The target is a DUF2513 domain-containing protein from Clostridia.

Target sequence: MNVNEKIISTKTELLETIKQGVNILDYIKDERDIDFVTNAIVIEKNDEDSYYEETAEIVFKSILYYVLFTDGETKTLNRCKEIAKYGINGIDGINKIRDLVANEERANILFKPVEIASEATAKAVFEKLNERLSKI

Starting minibinder sequence: LSLRDLEMVVRLAKRGKIDRIEAYEKGEDTGWSLPSSVTNVDELVKVLTERVEKLEKILEKKKKEDAAAKKKNN

In silico complex, binder last:
């Protein structure tokens, strides 16, 4: 991922760039950059609970596609975090996210696994996602 | 969406369907999402699985073409 002529290729480098106040969404050029950003933020080396973590990653990717490719949206990482926080408010908040992402085809497809799961599972996925987003 | 993304969606959706059925059987399913989206799970999985299979065939064909080209150049 290229940020102001600097190649960002590790989680540590990405997190440092975010801490400097850079809106990393401005530098996403393709799906490879999207995959890098979502993996670096959500996936942790020591987490053995792959289902919840992978589902959280694909939910964040859903939100990222929605924000990046929906006209009129604020294309910022903070906007992505704000949307993900709706999921802390329980099922009504999660349904609000579903209704937003349904307007972008790729985001809609990526949201289906959490939409299909049980209420308890969906809540746990959003708890995981928001825990990871709280670190950035 | 990449082939990897589609494969993840199919795998995670299948796991989520099982989780939802188990919750329903325990009397814990409130129908929180939408009844229609739950009843369409099998159709979603079918459509995405077909798309994955098509992409896999395209990639396998390209892999064979690239391998043949390398053999010819060596």
């Amino acid at each position: 991922m290229n940020v102001n002529e600097k190649i960002i290729s590790t989680k540590t480098e990405l997190l440092e760039t975010i801490k400097q106040g850079v809106n990393i969404l401005d530098y996403i050029k393709d799906e490879r950059d999207i995959d890098f950003v979502t993996n670096a933020i959500v996936i942790e080396k020591n987490d053995e609970d792959s289902y919840y973590e992978e589902t959280a990653e694909i939910v964040f990717k859903s939100i990222l596609y929605y924000v990046l490719f929906t006209d009129g949206e604020t294309k910022t990482l903070n906007r992505c975090k704000e949307i993900a926080k709706y999921g802390i408010n329980g099922i009504d908040g999660i349904n609000k996210i579903r209704d937003l992402v349904a307007n972008e085809e790729r985001a809609n497809i990526l949201f289906k696994p959490v939409e299909i799961a049980s209420e308890a599972t969906a809540k746990a996925v959003f708890e995981k996602l928001n825990e990871r987003l709280s670190k950035i | 969406l990449s082939l990897r993304d589609l494969e993840m969606v199919v795998r995670l959706a299948k796991r989520g369907k099982i989780d939802r059925i188990e919750a329903y059987e325990k009397g814990e399913d409130t129908g929180w999402s939408l009844p229609s989206s739950v009843t369409n799970v099998d159709e979603l999985v079918k459509v995405l699985t077909e798309r994955v299979e098509k992409l896999e065939k395209i990639l396998e064909k390209k892999k064979k073409e690239d391998a043949a080209a390398k053999k010819k150049n060596n």

Every structure and every change in binding that follows is a computed prediction, with nothing measured in the lab.

## Trial 1: D5K/W32L/L44V

Following D5K/W32L/L44V, the binder is predicted to bind far more weakly than the starting design. Consider what we give up. Binder Trp32 lies against target Ile91, Ile94 and several residues from Glu115 to Ala122. Binder Asp5 forms a salt bridge with target Lys61, and binder Leu44 rests on target Lys112. The variant cannot be placed reliably, so we can only infer that smaller side chains, the reversed charge or both are responsible. We keep the starting design.

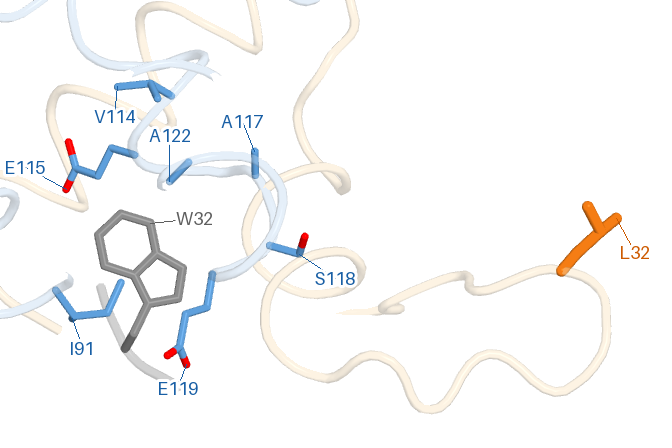
W32L laid onto the earlier pose, with the old side chain gray, the new one orange, and target residues including Ile91, Glu119 and Ala122 blue. Here and below, any dashes link polar atoms that lie close in one sampled model; the description keeps to bonds found in a majority of the models.

## Trial 2: A13D/R20E/W32Y

Next we evaluate A13D/R20E/W32Y, which badly hurts predicted binding and leaves no trustworthy pose. Binder Ala13 normally touches target Pro113, while binder Arg20 hydrogen-bonds to the target backbone at Ile116 and Ala117. Aspartate would put a charge against the proline ring, and glutamate cannot donate hydrogen bonds as arginine does. Either could matter, as could replacing Trp32, and we discard all three.

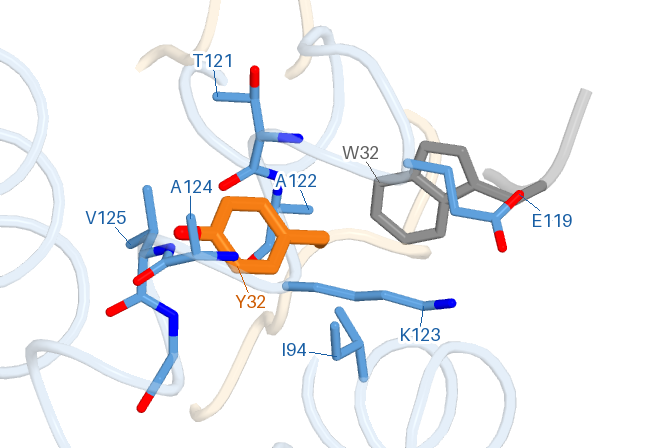
W32Y laid onto the earlier pose, with target Ile94, Glu119 and Ala122.

## Trial 3: D5T/G16A

D5T/G16A renders the binder neither more nor less potent in the prediction. Binder Thr5 gives up the salt bridge to target Lys61, but escapes the like charge of target Asp35 and hydrogen-bonds to target Glu31. Binder Ala16 settles against target Pro113, Ile116 and Ala117, where glycine made little contact. Gains and losses may cancel, and the starting design stays.

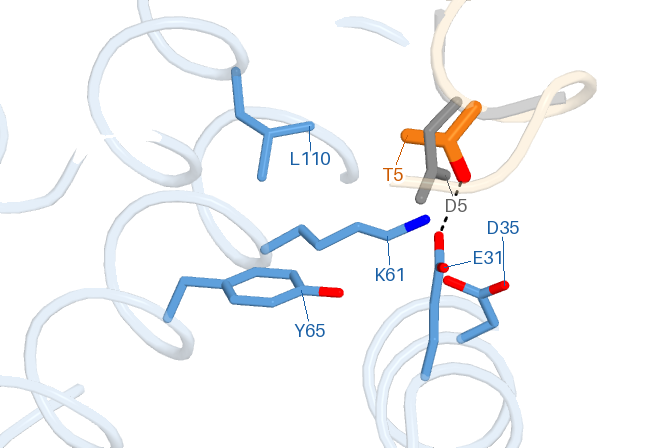
D5T beside target Glu31, Asp35 and Lys61.

## Trial 4: D5I

Following D5I, the binder is expected to bind about as strongly as before. The isoleucine only grazes the target, and both the attraction to target Lys61 and the repulsion from target Asp35 disappear. This suggests that the aspartate's charge brings little net benefit. We do not adopt the substitution.

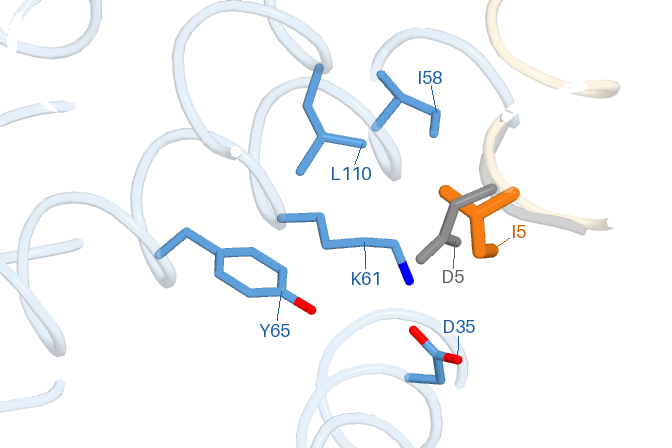
D5I with target Asp35, Ile58, Lys61 and Leu110.

## Trial 5: L12F/D19T/V41L

We evaluate L12F/D19T/V41L, and it hurts modelled binding. Binder Phe12 meets the same target residues as the leucine: Tyr51, Glu54, Ile58 and Pro113. Binder Thr19 keeps a hydrogen bond to the backbone of target Ser118 but loses those to the Ser118 and Thr121 side chains, and binder Leu41 lets go of target Ile116. These losses could explain the decline, though we cannot separate them from the bulkier ring. None is kept.

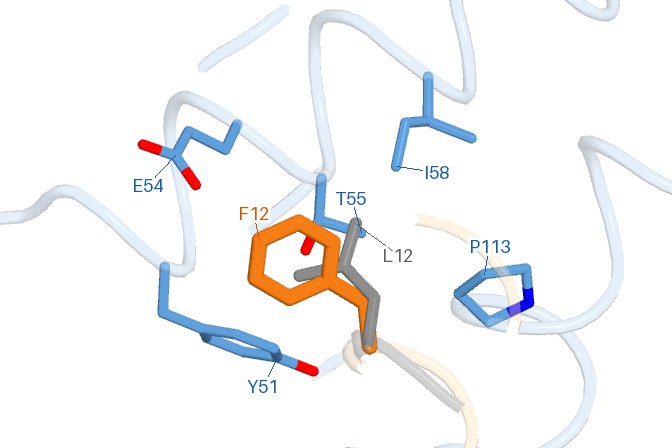
L12F among target Tyr51, Glu54, Ile58 and Pro113.

## Trial 6: A13T

A13T renders the binder far less potent in the prediction, with no dependable placement on the target. Here a single substitution is responsible. Binder Ala13 sits against target Pro113, and the likely lesson is that this spot suits a methyl group and poorly accommodates anything larger. Alanine stays.

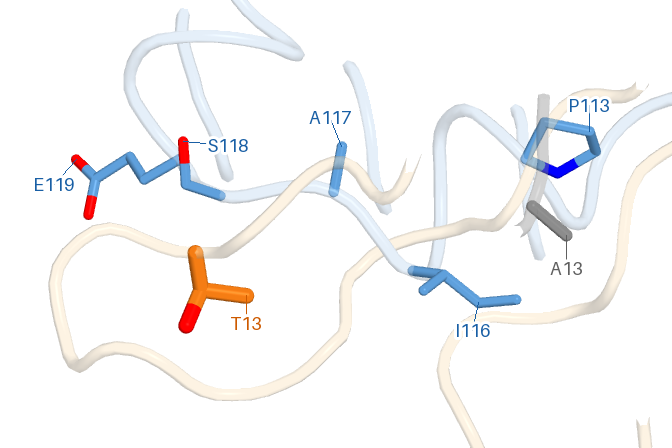
A13T laid onto the earlier pose, near target Pro113, Ile116 and Ala117.

## Trial 7: D5L/V9E/R20I

Following D5L/V9E/R20I, predicted binding is much weaker, and the pose becomes uncertain. Binder Val9 normally nestles among target Ile58, Ile109, Leu110 and Pro113, a greasy patch where burying glutamate should be costly. Isoleucine at binder position 20 also lacks arginine's hydrogen-bonding groups. Since position 5 tolerates isoleucine, these two are likelier suspects than Leu5. We set the variant aside.

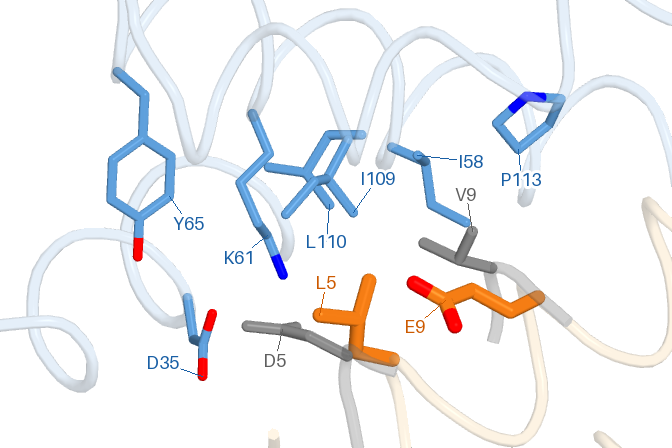
V9E and D5L with target Ile58, Lys61, Ile109, Leu110 and Pro113.

## Trial 8: G16A/S33R

Now we evaluate G16A/S33R, which helps predicted binding. Binder Ala16 again brings its methyl group against target Pro113, Ile116 and Ala117, and alanine generally favors a helix more than glycine does. Binder Arg33 merely brushes target Glu119, much as serine brushed target Asn95 and Arg98. Elsewhere, binder Met8 gains contact with target Glu54 and Ile58. The contacts point toward Ala16, although it brings no net gain when paired with D5T. We carry both substitutions forward as the best design so far.

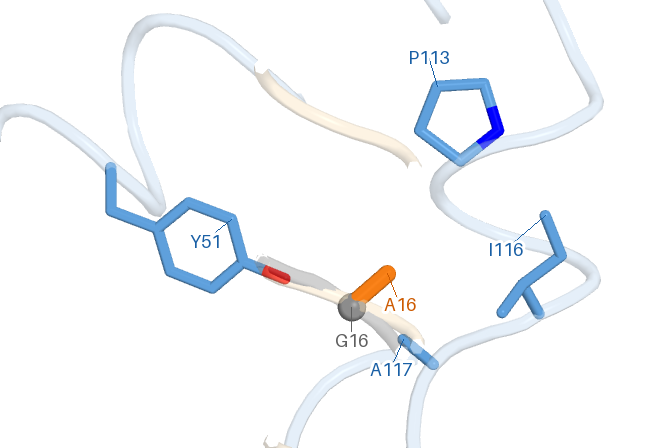
G16A beside target Tyr51, Pro113, Ile116 and Ala117.

## Trial 9: I18K/R33S

I18K/R33S leaves the binder's computed potency about where it was. Binder position 18 has no lasting target contact with either side chain, and position 33 trades a glancing contact with target Glu119 for one with target Asn95. Arg33 therefore looks dispensable, which strengthens the case for Ala16. The best design so far stands, with Ile18 and Arg33.

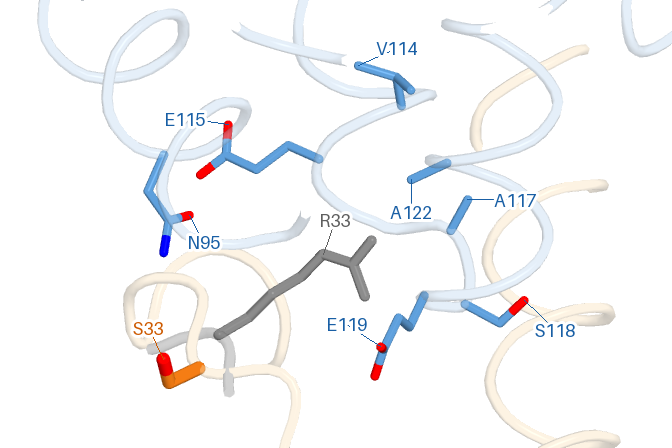
R33S with target Asn95, Glu115 and Glu119.

## Trial 10: R15Q

Following R15Q, the binder is predicted to bind far more strongly. Yet glutamine leans on target Tyr51 just as arginine did. Other contacts shift in both directions: binder Ala13 regains target Pro113, for example, while binder Ala16 loses it. A shorter, neutral side chain may let the helix seat better, but the contacts do not explain so large a gain. Gln15 joins the best design so far.

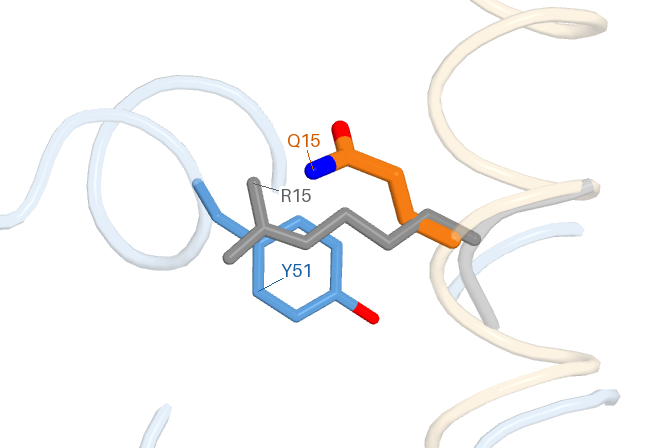
R15Q next to target Tyr51.

## Trial 11: M8N/A13L

We evaluate M8N/A13L, which sharply hurts modelled binding. The short, polar Asn8 of the binder loses methionine's contact with target Ile58. Binder Leu13 reaches target Lys112 and Ile116 as well as Pro113, but binder Arg51 loses target Ile116, and binder Arg33 loses a salt bridge to target Glu115. Touching more need not mean fitting better. Crowding at position 13 would agree with A13T, though Asn8 may share the blame. We keep neither.

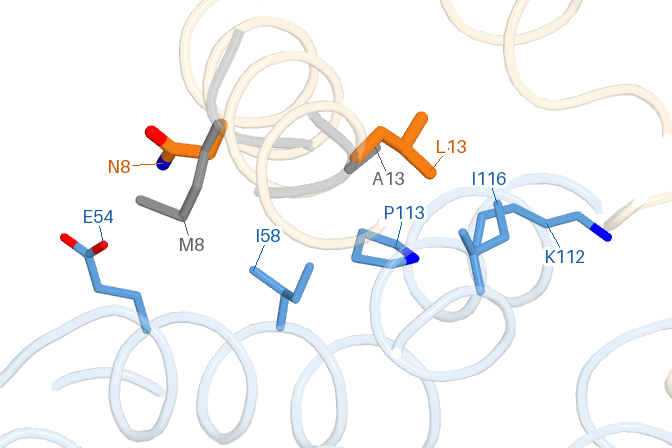
A13L and M8N with target Ile58, Lys112, Pro113 and Ile116.

## Trial 12: V9W

V9W renders the binder less potent in the prediction. Valine touches target Leu110 and Pro113; tryptophan touches target Ile58, Ile109 and Pro113 and hydrogen-bonds to the Ile109 backbone. But notice its neighbors. Binder Leu1 loses target Arg106 and Ile109, and binder Leu12 loses target Pro113. The large ring seems to win its contacts at their expense, so we retain valine.

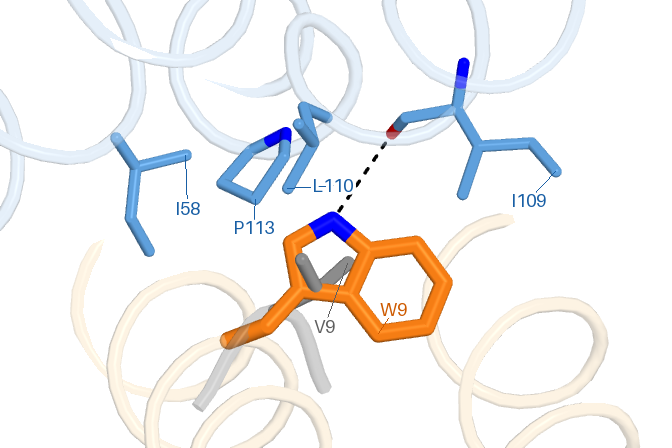
V9W among target Ile58, Ile109, Leu110 and Pro113.

## Trial 13: D5E

Following D5E, the binder is expected to bind about as strongly as before. The longer acid inherits the same compromise: a salt bridge to target Lys61, with the negative charges of target Glu31 and Asp35 close by. Extra reach apparently resolves nothing, and Asp5 remains.

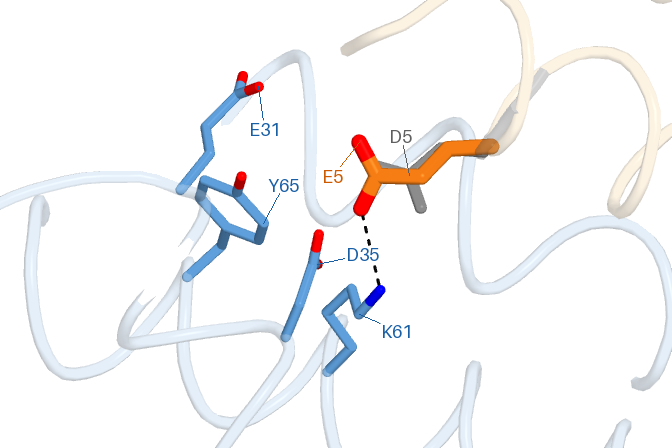
D5E near target Glu31, Asp35 and Lys61.

## Trial 14: L1V/A16L/I58Y

We evaluate L1V/A16L/I58Y, and it greatly hurts predicted binding. Binder Leu1 spans target Tyr65, Arg106, Ile109 and Leu110; valine keeps only Arg106 of these, though its backbone hydrogen-bonds to target Glu31. Binder Leu16 exchanges target Ile116 for Tyr51 and Pro113. On the binder's second helix, Tyr58 loses isoleucine's contact with target Ile109. Poorer hydrophobic fit is a plausible cause, but no one substitution can be singled out, and all are dropped.

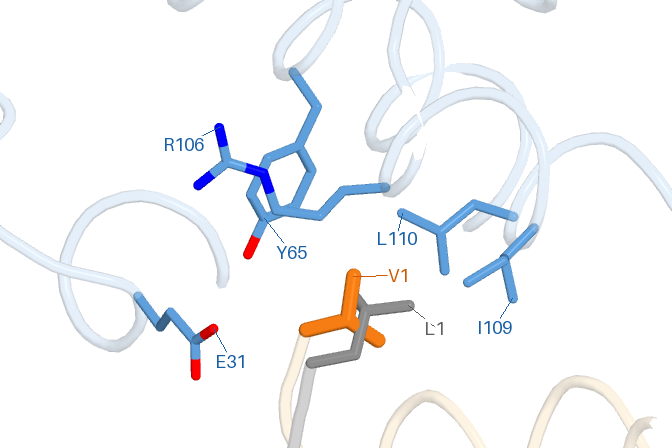
L1V with target Glu31, Tyr65, Arg106, Ile109 and Leu110.

## Trial 15: R20V/L55S

R20V/L55S is predicted to render the binder far less potent. Binder Val20 still touches target Ala117 and Ser118, but arginine's hydrogen bonds to the target backbone are gone. Binder Ser55 also loses leucine's contact with target Lys112. Either the polar anchor or the packing could be the important loss, so we keep Arg20 and Leu55.

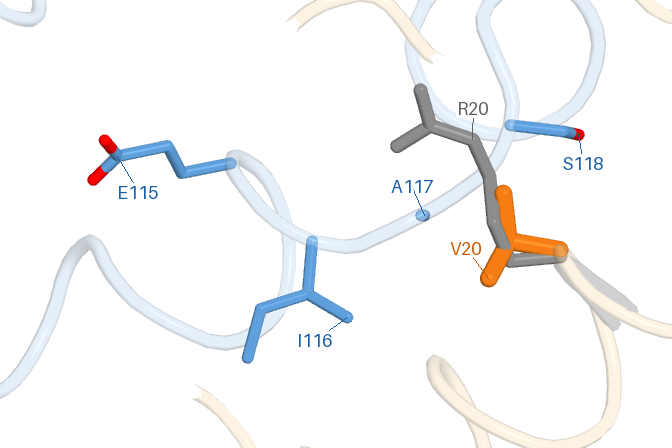
R20V beside target Ile116, Ala117 and Ser118.

## Trial 16: M8K/E25K/R33S

Following M8K/E25K/R33S, the binder is predicted to bind more strongly. Binder Lys8 preserves methionine's contact with target Ile58, lies along target Glu54 and adds a salt bridge to target Glu57. A hydrocarbon stem with a positive tip seems well suited to this spot. Binder Ser33 gives up a salt bridge to target Glu115, but hydrogen-bonds to that residue's backbone and removes a positive charge from beside target Arg98. Binder Lys25 makes no persistent target contact. We cannot divide the credit, and all three enter the best design so far.

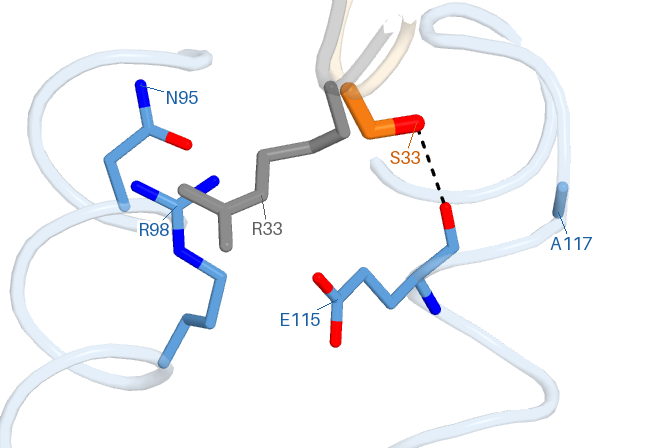
R33S with target Asn95, Arg98 and Glu115.

## Trial 17: R11K/A13W/L55F

We evaluate R11K/A13W/L55F, which severely hurts computed binding. Binder Lys11 preserves the salt bridge to target Glu54. Binder Trp13, however, leaves target Pro113 for Lys112 and Ile116, and binder Phe55 moves from target Lys112 to Ile109. Meanwhile, the binder's Arg51 and Ile58 lose target Ile116 and Ile109, respectively. The larger rings probably displace their neighbors, and we discard the variant.

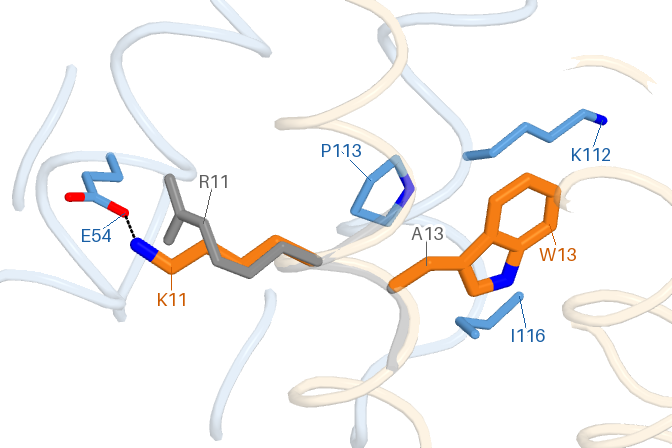
A13W and R11K with target Glu54, Lys112, Pro113 and Ile116.

## The design and its lessons

The best design overall carries M8K/R15Q/G16A/E25K, with position 33 back at serine. It is predicted to bind far more strongly than the starting design, through a confidently modelled interface.

Final sequence: LSLRDLEKVVRLAKQAKIDRIEAYKKGEDTGWSLPSSVTNVDELVKVLTERVEKLEKILEKKKKEDAAAKKKNN

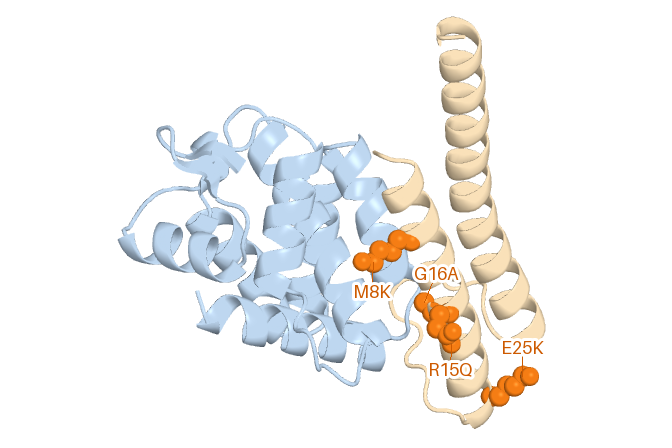
The whole final complex, with the target pale blue, the binder pale orange, and side chains that differ from the start as orange spheres.

So what does this target want? The predictions favor moderately sized hydrophobic side chains at binder Leu1, Val9 and Leu12, covering the patch around target Ile58, Ile109, Leu110 and Pro113. Where the first helix passes target Pro113 to Ala117, they favor alanine at binder positions 13 and 16. Binder Lys8 and Arg11 supply positive charges for target Glu57 and Glu54, while beside target Tyr51, glutamine is strongly preferred to arginine at binder position 15.

The favored design also retains Arg20 and Trp32, which hydrogen-bond to the target backbone around Ala117, and Arg51, Leu55 and Ile58, which add packing from its second helix. None of these is tested alone, so their individual importance remains an inference. Binder position 5, facing mixed charges, accepts isoleucine or glutamate with little change.

Above all, the predictions argue against enlarging binder Ala13. They also disfavor tryptophan at binder position 9 and, less certainly, a charge there or the removal of Arg20 or Trp32. On this surface, they favor side chains that fit without disturbing their neighbors.